A surface built largely from β-strands poses an awkward chemical problem. Polar backbone groups and side chains lie beside nonpolar ones, and a binder must cover the latter while replacing the hydrogen bonds that the former made with water. The target here was a bacterial protein containing the N-terminal domain of the ATP synthase F1 delta/epsilon subunit, and the binder was an antibody Fv.

Target: MKLSIIDTEKTTTHTVNWVELNTPVGNMVIQEKHAPIVVELAPQQELLFELKNGEKQSITIVQGVAHVTREEVKILLPLAL

Starting design: VH: QVQLKQSDAELVKPGASVKISCKASGYTQTFSYMHWVKQKPEQGLDWIGYINPYDGNTKYNEKFKDKVTLTADKSSSTASMHLNSLTSEDSAVYFCKRQDDDVVYWGQGTTLTVSS VL: DILMTQSHKFMSTSVGDRVSITCKASQDIRNYVAWYQQKPGRSPKVLIYSATTRDTGVPDRFTGSGSGTDFTLTISNVQSEDLTDYFCQQLYTYSQTFGVGTKLELK

Predicted structure:
Amino acid sequence: MKLSIIDTEKTTTHTVNWVELNTPVGNMVIQEKHAPIVVELAPQQELLFELKNGEKQSITIVQGVAHVTREEVKILLPLAL
Amino acid sequence: QVQLKQSDAELVKPGASVKISCKASGYTQTFSYMHWVKQKPEQGLDWIGYINPYDGNTKYNEKFKDKVTLTADKSSSTASMHLNSLTSEDSAVYFCKRQDDDVVYWGQGTTLTVSS
Amino acid sequence: DILMTQSHKFMSTSVGDRVSITCKASQDIRNYVAWYQQKPGRSPKVLIYSATTRDTGVPDRFTGSGSGTDFTLTISNVQSEDLTDYFCQQLYTYSQTFGVGTKLELK
């Protein structure tokens, strides 16, 4: 599954097994073939993901939106950091 | 293709501090962790900790948390490890390690010798 | 933290033989294990990840197996270049602990 982190200046892309979103209404895990959804991310919370080899990593998101399709997760950040 | 270039070997006195650097070149993912690993002669690998160069988030192995400080500079694509209060037990080869997608990259290693 | 135990520091074998190197985790880590090879004076090289998946370019004679707490790296038809050090690593947590290693030597 493709994870793209898109800010006003650049796009950074990874191949991941899953992405874990923290939203104002709770935590959710996105795997390949997840039904399409657009969700707002909880501010100042972690975006967690697992690289293809099983290594887990996280990024603190100040604010952003996740755009989920069946094959890809796009994280849209309103400011470049 | 990523390359990790570490700083040169160091010979230092007990009680000193040292900075070991690891510069990433080529296309790198800005939020992939940089890990640090210690290897004493004829011994295994000790995981020291990681830094996320994107947000500065760090995690340390408890045995190293009072010895080591990890930093990163996005503008130079350089991660650094600061070791303080050096003793002969700190003499080792130190590696930086990073995973971008499916590929694990290792630095060439930096030999630290602490000699009185 | 999760302790990774390799019970044999040294193992003797001959070229053409089959050898199995074991690693035990102090808790259930599912399949989150990697195996590394390290030649003298060189950086470690990943052989296996996710307990069983061979990294790109790794020869078929290297096979990973196991899940939960008990993991095995098997080398079939040992070659002279395989007579070096092997480490397991857990990736179940953000901490990445390694086994102390097993040195494979000529009998």

All structures and binding effects were computed, and none was tested experimentally. HC and LC mark the antibody's heavy and light chains, each numbered sequentially; residues without a chain label belong to the target. The starting design, which had no reliable modelled pose, was the first running best.

## Design 1: HC Q99T

HC Q99T, in CDR-H3, gave a large predicted gain. A defined complex emerged, with threonine lying against L51 and hydrogen bonding to N53 and E55. Its methyl and hydroxyl groups probably suited this mixed patch at short range. This became the running best.

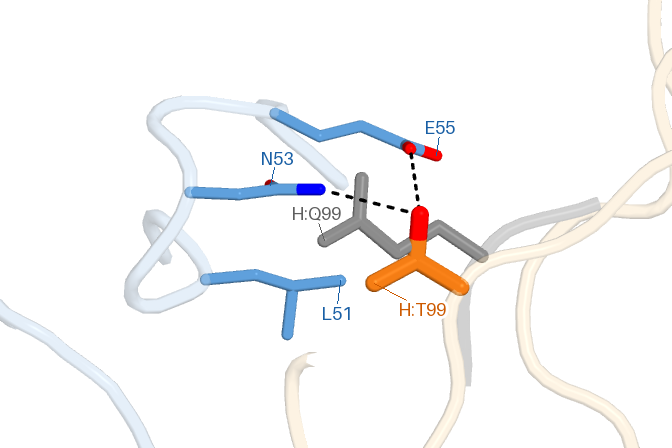
HC Q99T near target L51, N53 and E55, with the old side chain gray, the new one orange and the target blue. Dashes in these pictures mark polar contacts in a single prediction; only those that persist from model to model count as bonds in the text.

## Design 2: HC D102N

HC D102N, also in CDR-H3, left predicted binding essentially unchanged. Both residues rested against K52, suggesting that the negative charge added little despite the neighboring lysine. Aspartate stayed.

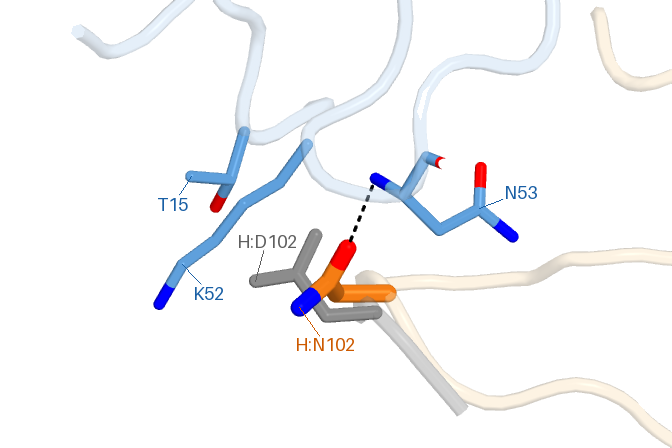
HC D102N with target T15, K52 and N53.

## Design 3: HC T30N/S32L

With HC T30N/S32L in CDR-H1, the modelled interaction got stronger. At HC 30, threonine had packed against T12, whereas asparagine only grazed T12 and H14. At HC 32, serine had skimmed H14 and Q57, whereas leucine settled against both and reached F49 and L51. That nonpolar burial was a plausible cause, though this design alone could not separate the mutations. Both were carried forward.

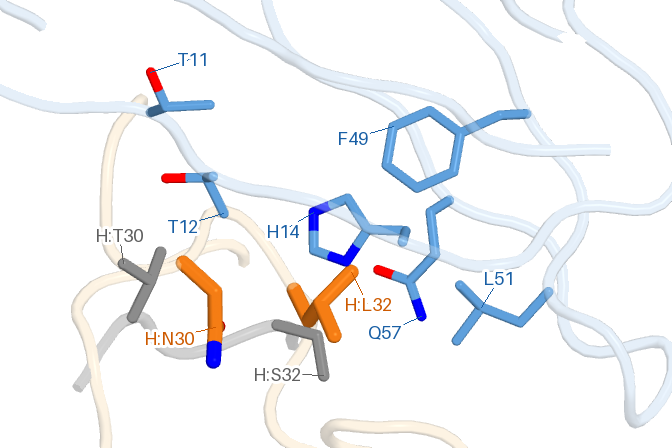
HC T30N/S32L with target T12, H14, F49, L51 and Q57.

## Design 4: HC L32S

The reversion HC L32S was predicted to bind more weakly. Serine gave up H14, F49 and L51, and only brushed Q57. Because HC N30 remained, this isolated a contribution from leucine, which was kept.

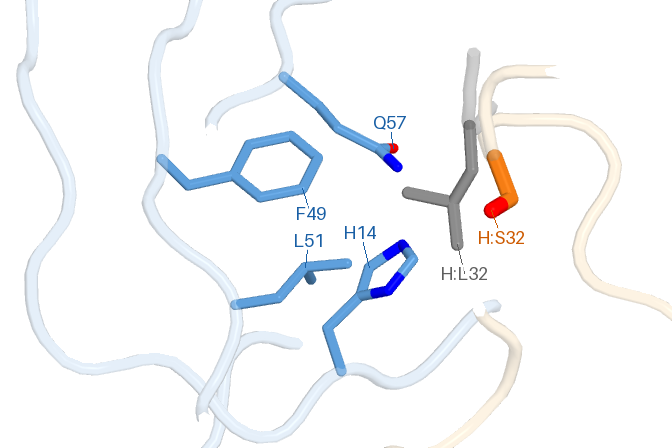
HC L32S with target H14, F49, L51 and Q57.

## Design 5: HC L32I

HC L32I brought a predicted loss. Of leucine's partners, isoleucine retained only H14. The two are equally large and similarly hydrophobic, so shape probably mattered: isoleucine branches closer to the backbone and distributes its bulk differently. Leucine stayed.

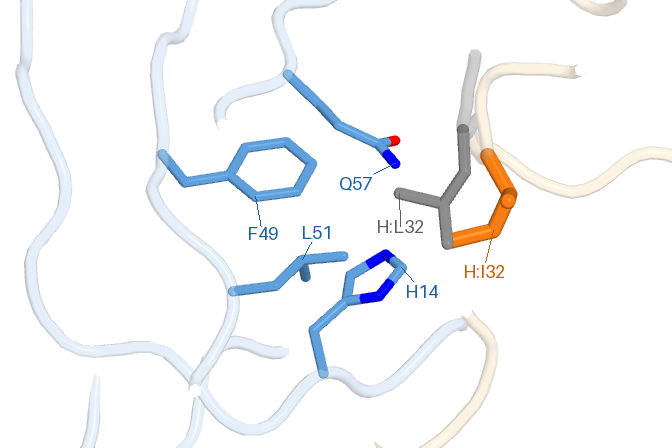
HC L32I with target H14, F49, L51 and Q57.

## Design 6: HC Y33P

HC Y33P, in CDR-H1, was expected to be a much weaker binder and was dropped. Tyrosine had hydrogen bonded through its backbone to Q57, and also to the backbone and side chain of S58. Proline, lacking both an amide hydrogen and a hydroxyl, only packed against Q57. HC L32 also lost H14, F49 and L51, suggesting a distorted loop for which a new bond from HC Q29 to the T13 backbone could not compensate.

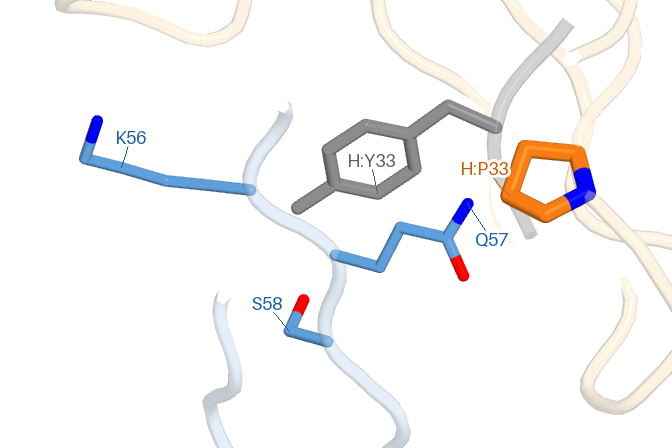
HC Y33P with target K56, Q57 and S58.

## Design 7: HC N52D

HC N52D, in CDR-H2, caused a large predicted loss. Asparagine had hydrogen bonded to the S58 backbone, while aspartate scarcely met that residue. A likely reason is that a carboxylate cannot donate to a backbone carbonyl. Bonds from HC H35 to E55 and from HC D55 to the T60 backbone also vanished, although HC K97 gained a salt bridge with E55. Asparagine was retained.

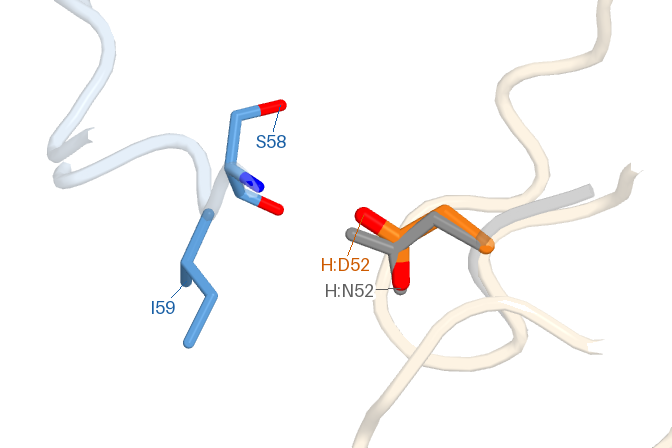
HC N52D with target S58 and I59.

## Design 8: LC Y92Q

LC Y92Q, in CDR-L3, made no appreciable difference to predicted binding. Tyrosine's backbone hydrogen bond to K56 gave way to a glancing contact, so that bond appeared dispensable. The running best stood.

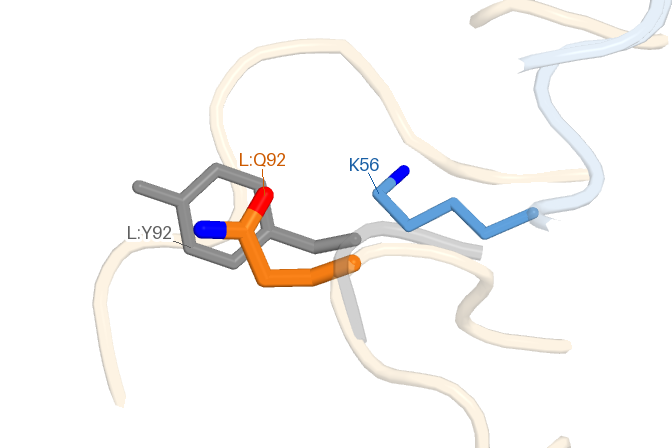
LC Y92Q with target K56.

## Design 9: HC N52D/LC Y49F

The modelled interaction got much weaker with HC N52D/LC Y49F. Aspartate again lost the S58 backbone bond, only skimming S58 and I59, and the same HC K97 salt bridge appeared while HC D55 released the T60 backbone. At framework position LC 49, phenylalanine lay against N53 as tyrosine had. Design 7 suggested that aspartate sufficed to explain the loss. Neither mutation was kept.

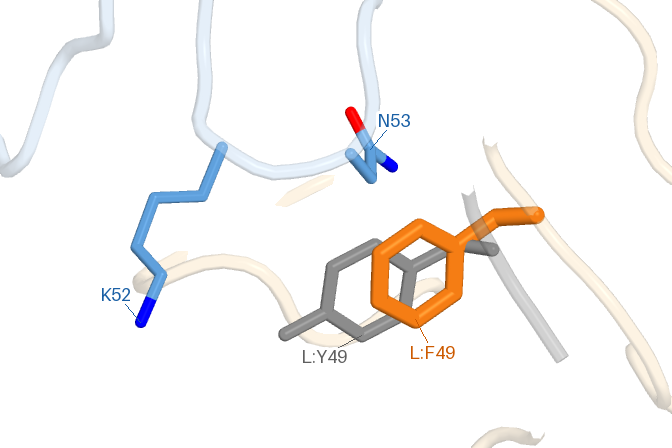
LC Y49F with target K52 and N53.

## Design 10: LC Y49M/L91W

LC Y49M/L91W was predicted to bind far more weakly and was set aside. Methionine preserved the N53 contact. Tryptophan, in CDR-L3, kept leucine's backbone bond to K56 and added packing on E55, while HC D102 gained a bond to the K52 backbone. These contacts did not explain the loss, and neither mutation could be singled out.

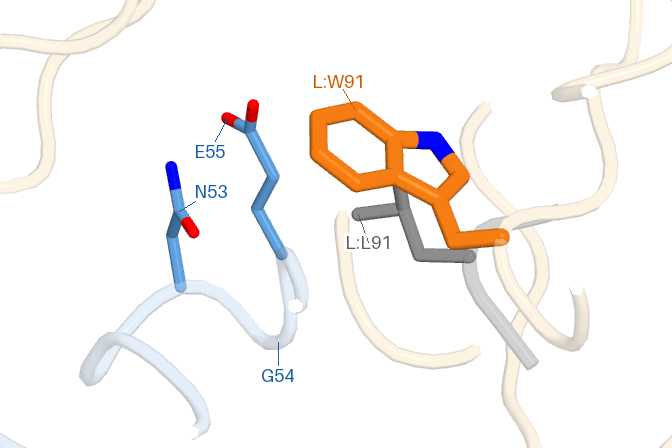
LC L91W with target N53, G54 and E55.

## Design 11: HC Q29W

Predicted binding held steady with HC Q29W, in CDR-H1. The backbone bond to T12 persisted, and the indole added contact with K10. Covering a flexible, probably exposed lysine apparently offered little, and glutamine stayed.

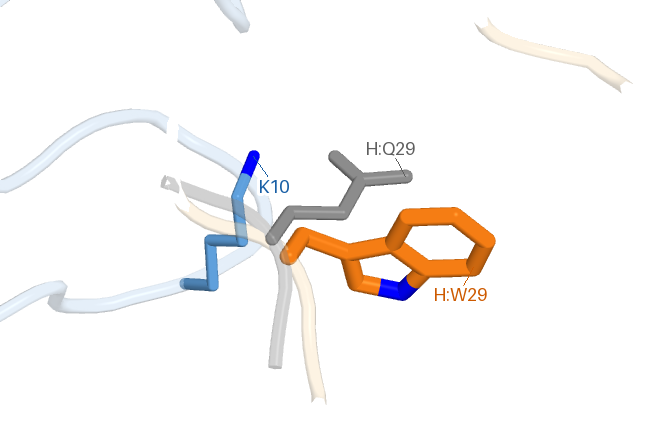
HC Q29W with target K10.

## Design 12: HC F31I

HC F31I, in CDR-H1, was predicted to bind more tightly. Phenylalanine had spread across I5, K10, T12, I59 and L81; isoleucine kept I5 and I59 and added H14. The compact side chain may have fitted better between the strands, despite touching fewer residues. The LC Y92 bond to K56 disappeared, consistent with its being dispensable. This became the running best.

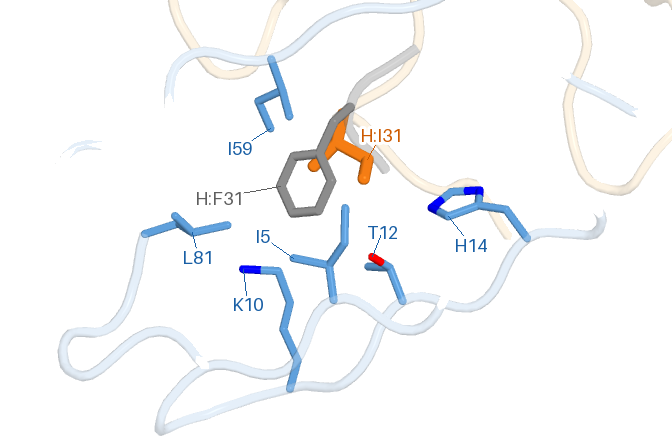
HC F31I with target I5, K10, T12, H14, I59 and L81.

## Design 13: HC N57L/T99R

HC N57L/T99R produced a large predicted loss, leaving no reliable pose. In CDR-H2, asparagine had hydrogen bonded to T60, which leucine's side chain cannot do. Arginine was probably too long for threonine's place among L51, N53 and E55. Either could have been responsible, and both were discarded.

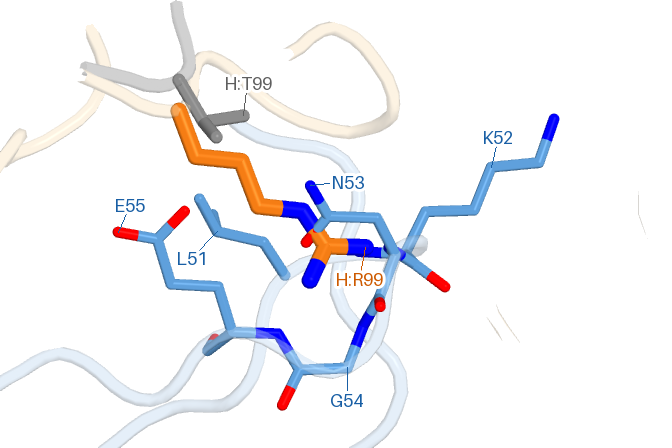
HC T99R laid onto the earlier design's pose, with target L51, K52, N53, G54 and E55.

## Design 14: HC L32P/LC Y49W

HC L32P/LC Y49W was expected to be a far weaker binder. Leucine had contacted H14, F49 and Q57, but proline had no consistent partner. HC I31 lost I59, and HC Y33 lost its backbone bond to Q57; new contacts elsewhere with T12, T15 and K56 did not make up for them. Tryptophan still lay against N53. Disruption of CDR-H1 seemed the likelier cause, though it was not isolated. The running best was unchanged.

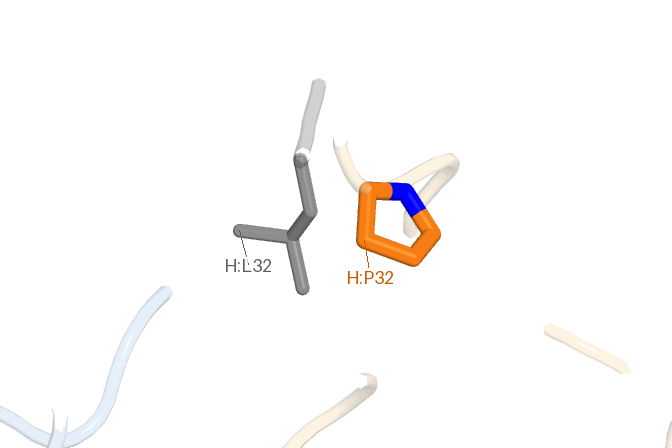
HC L32P, with the old binder laid onto the new pose and no target residue close enough to draw.

## Design 15: HC Y54F

HC Y54F, in CDR-H2, weakened the modelled interaction. The ring moved its contact from L81 to I59, and LC Y92 regained its K56 bond. Tyrosine's hydroxyl had no evident bonding partner on the target, so the reason remained uncertain, though it may have helped orient the ring. Tyrosine stayed.

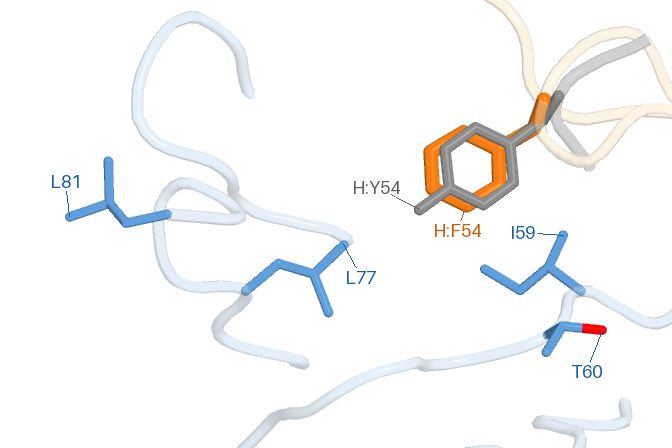
HC Y54F with target I59, T60, L77 and L81.

## Design 16: LC Y94L

A predicted loss followed LC Y94L, in CDR-L3. Tyrosine had covered K56 and Q57, while leucine reached only K56, although the LC Y92 bond returned. A broad ring probably spanned these long polar side chains better, and it was retained.

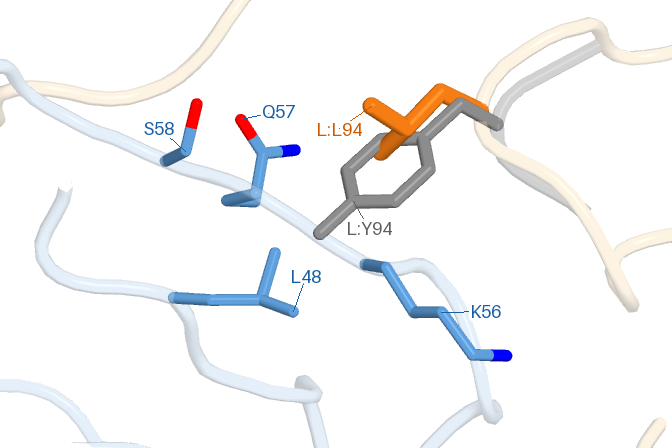
LC Y94L with target L48, K56, Q57 and S58.

## Design 17: LC Y49F

LC Y49F alone was predicted to bind about as tightly as the running best, and was not adopted. Either ring packed against N53, and the LC Y92 bond reappeared. The hydroxyl thus seemed unnecessary, supporting HC N52D as the cause of the loss in design 9.

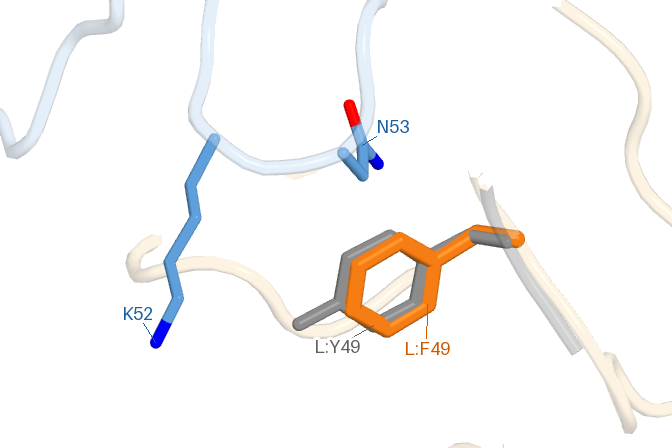
LC Y49F with target K52 and N53.

## Design 18: HC T99L

With HC T99L, the modelled interaction became much weaker. Leucine kept the L51 contact but lost the hydrogen bonds to N53 and E55, probably leaving polar groups unsatisfied. New contacts from LC L91 to E55 and LC Y92 to K56 did not compensate. Polarity alone had not sufficed with the original glutamine, so this position appeared to need a short side chain as well. Threonine stayed.

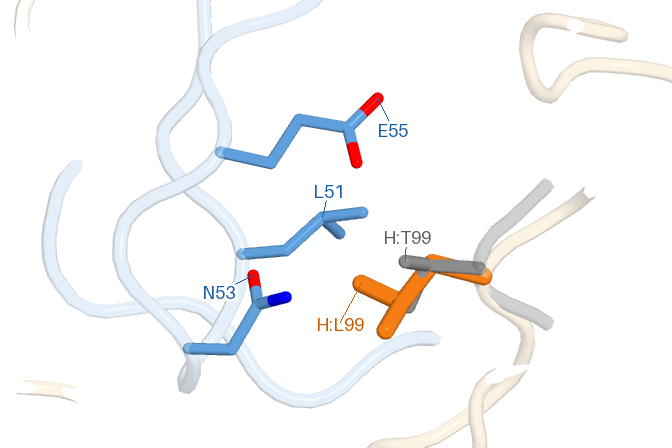
HC T99L with target L51, N53 and E55.

## What the predictions favored

The overall best was design 12, carrying HC T30N/F31I/S32L/Q99T. It had a confidently modelled interface and a large predicted gain over the start.

Final design: VH: QVQLKQSDAELVKPGASVKISCKASGYTQNILYMHWVKQKPEQGLDWIGYINPYDGNTKYNEKFKDKVTLTADKSSSTASMHLNSLTSEDSAVYFCKRTDDDVVYWGQGTTLTVSS VL: DILMTQSHKFMSTSVGDRVSITCKASQDIRNYVAWYQQKPGRSPKVLIYSATTRDTGVPDRFTGSGSGTDFTLTISNVQSEDLTDYFCQQLYTYSQTFGVGTKLELK

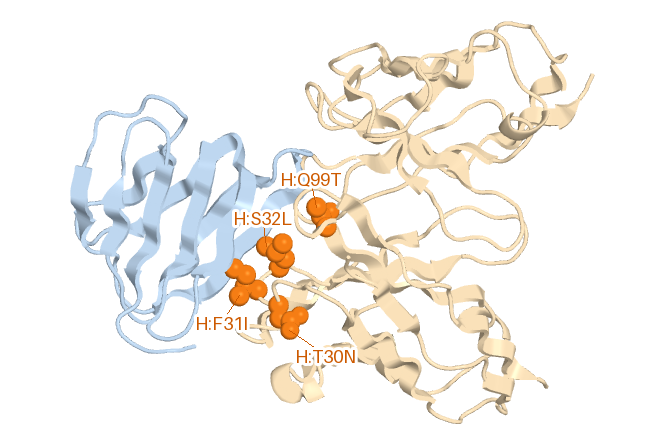
The final complex, with the target pale blue, the binder pale orange and side chains differing from the start as orange spheres.

The predictions favored well-shaped aliphatic side chains on the nonpolar patch: isoleucine at HC 31 against I5, H14 and I59, and leucine at HC 32 against H14, F49 and Q57. They favored short, polar threonine at HC 99 beside L51, N53 and E55, with HC H35 and LC Q96 also bonding to E55. Along Q57 to T60, they favored hydrogen bonding from HC Y33 and the neutral amide of HC N52, accompanied by HC D55 and HC N57. Tyrosine was preferred at HC 54 and LC 94, while HC 29, HC 102, LC 49 and LC 92 each tolerated a substitution.

The models argued against proline in the contacting stretch of CDR-H1, a carboxylate at HC 52, serine or isoleucine at HC 32, and longer side chains at HC 99. Added bulk and extra contacts were no guarantee of a predicted gain; fitting shapes and paired polar groups were the better guides.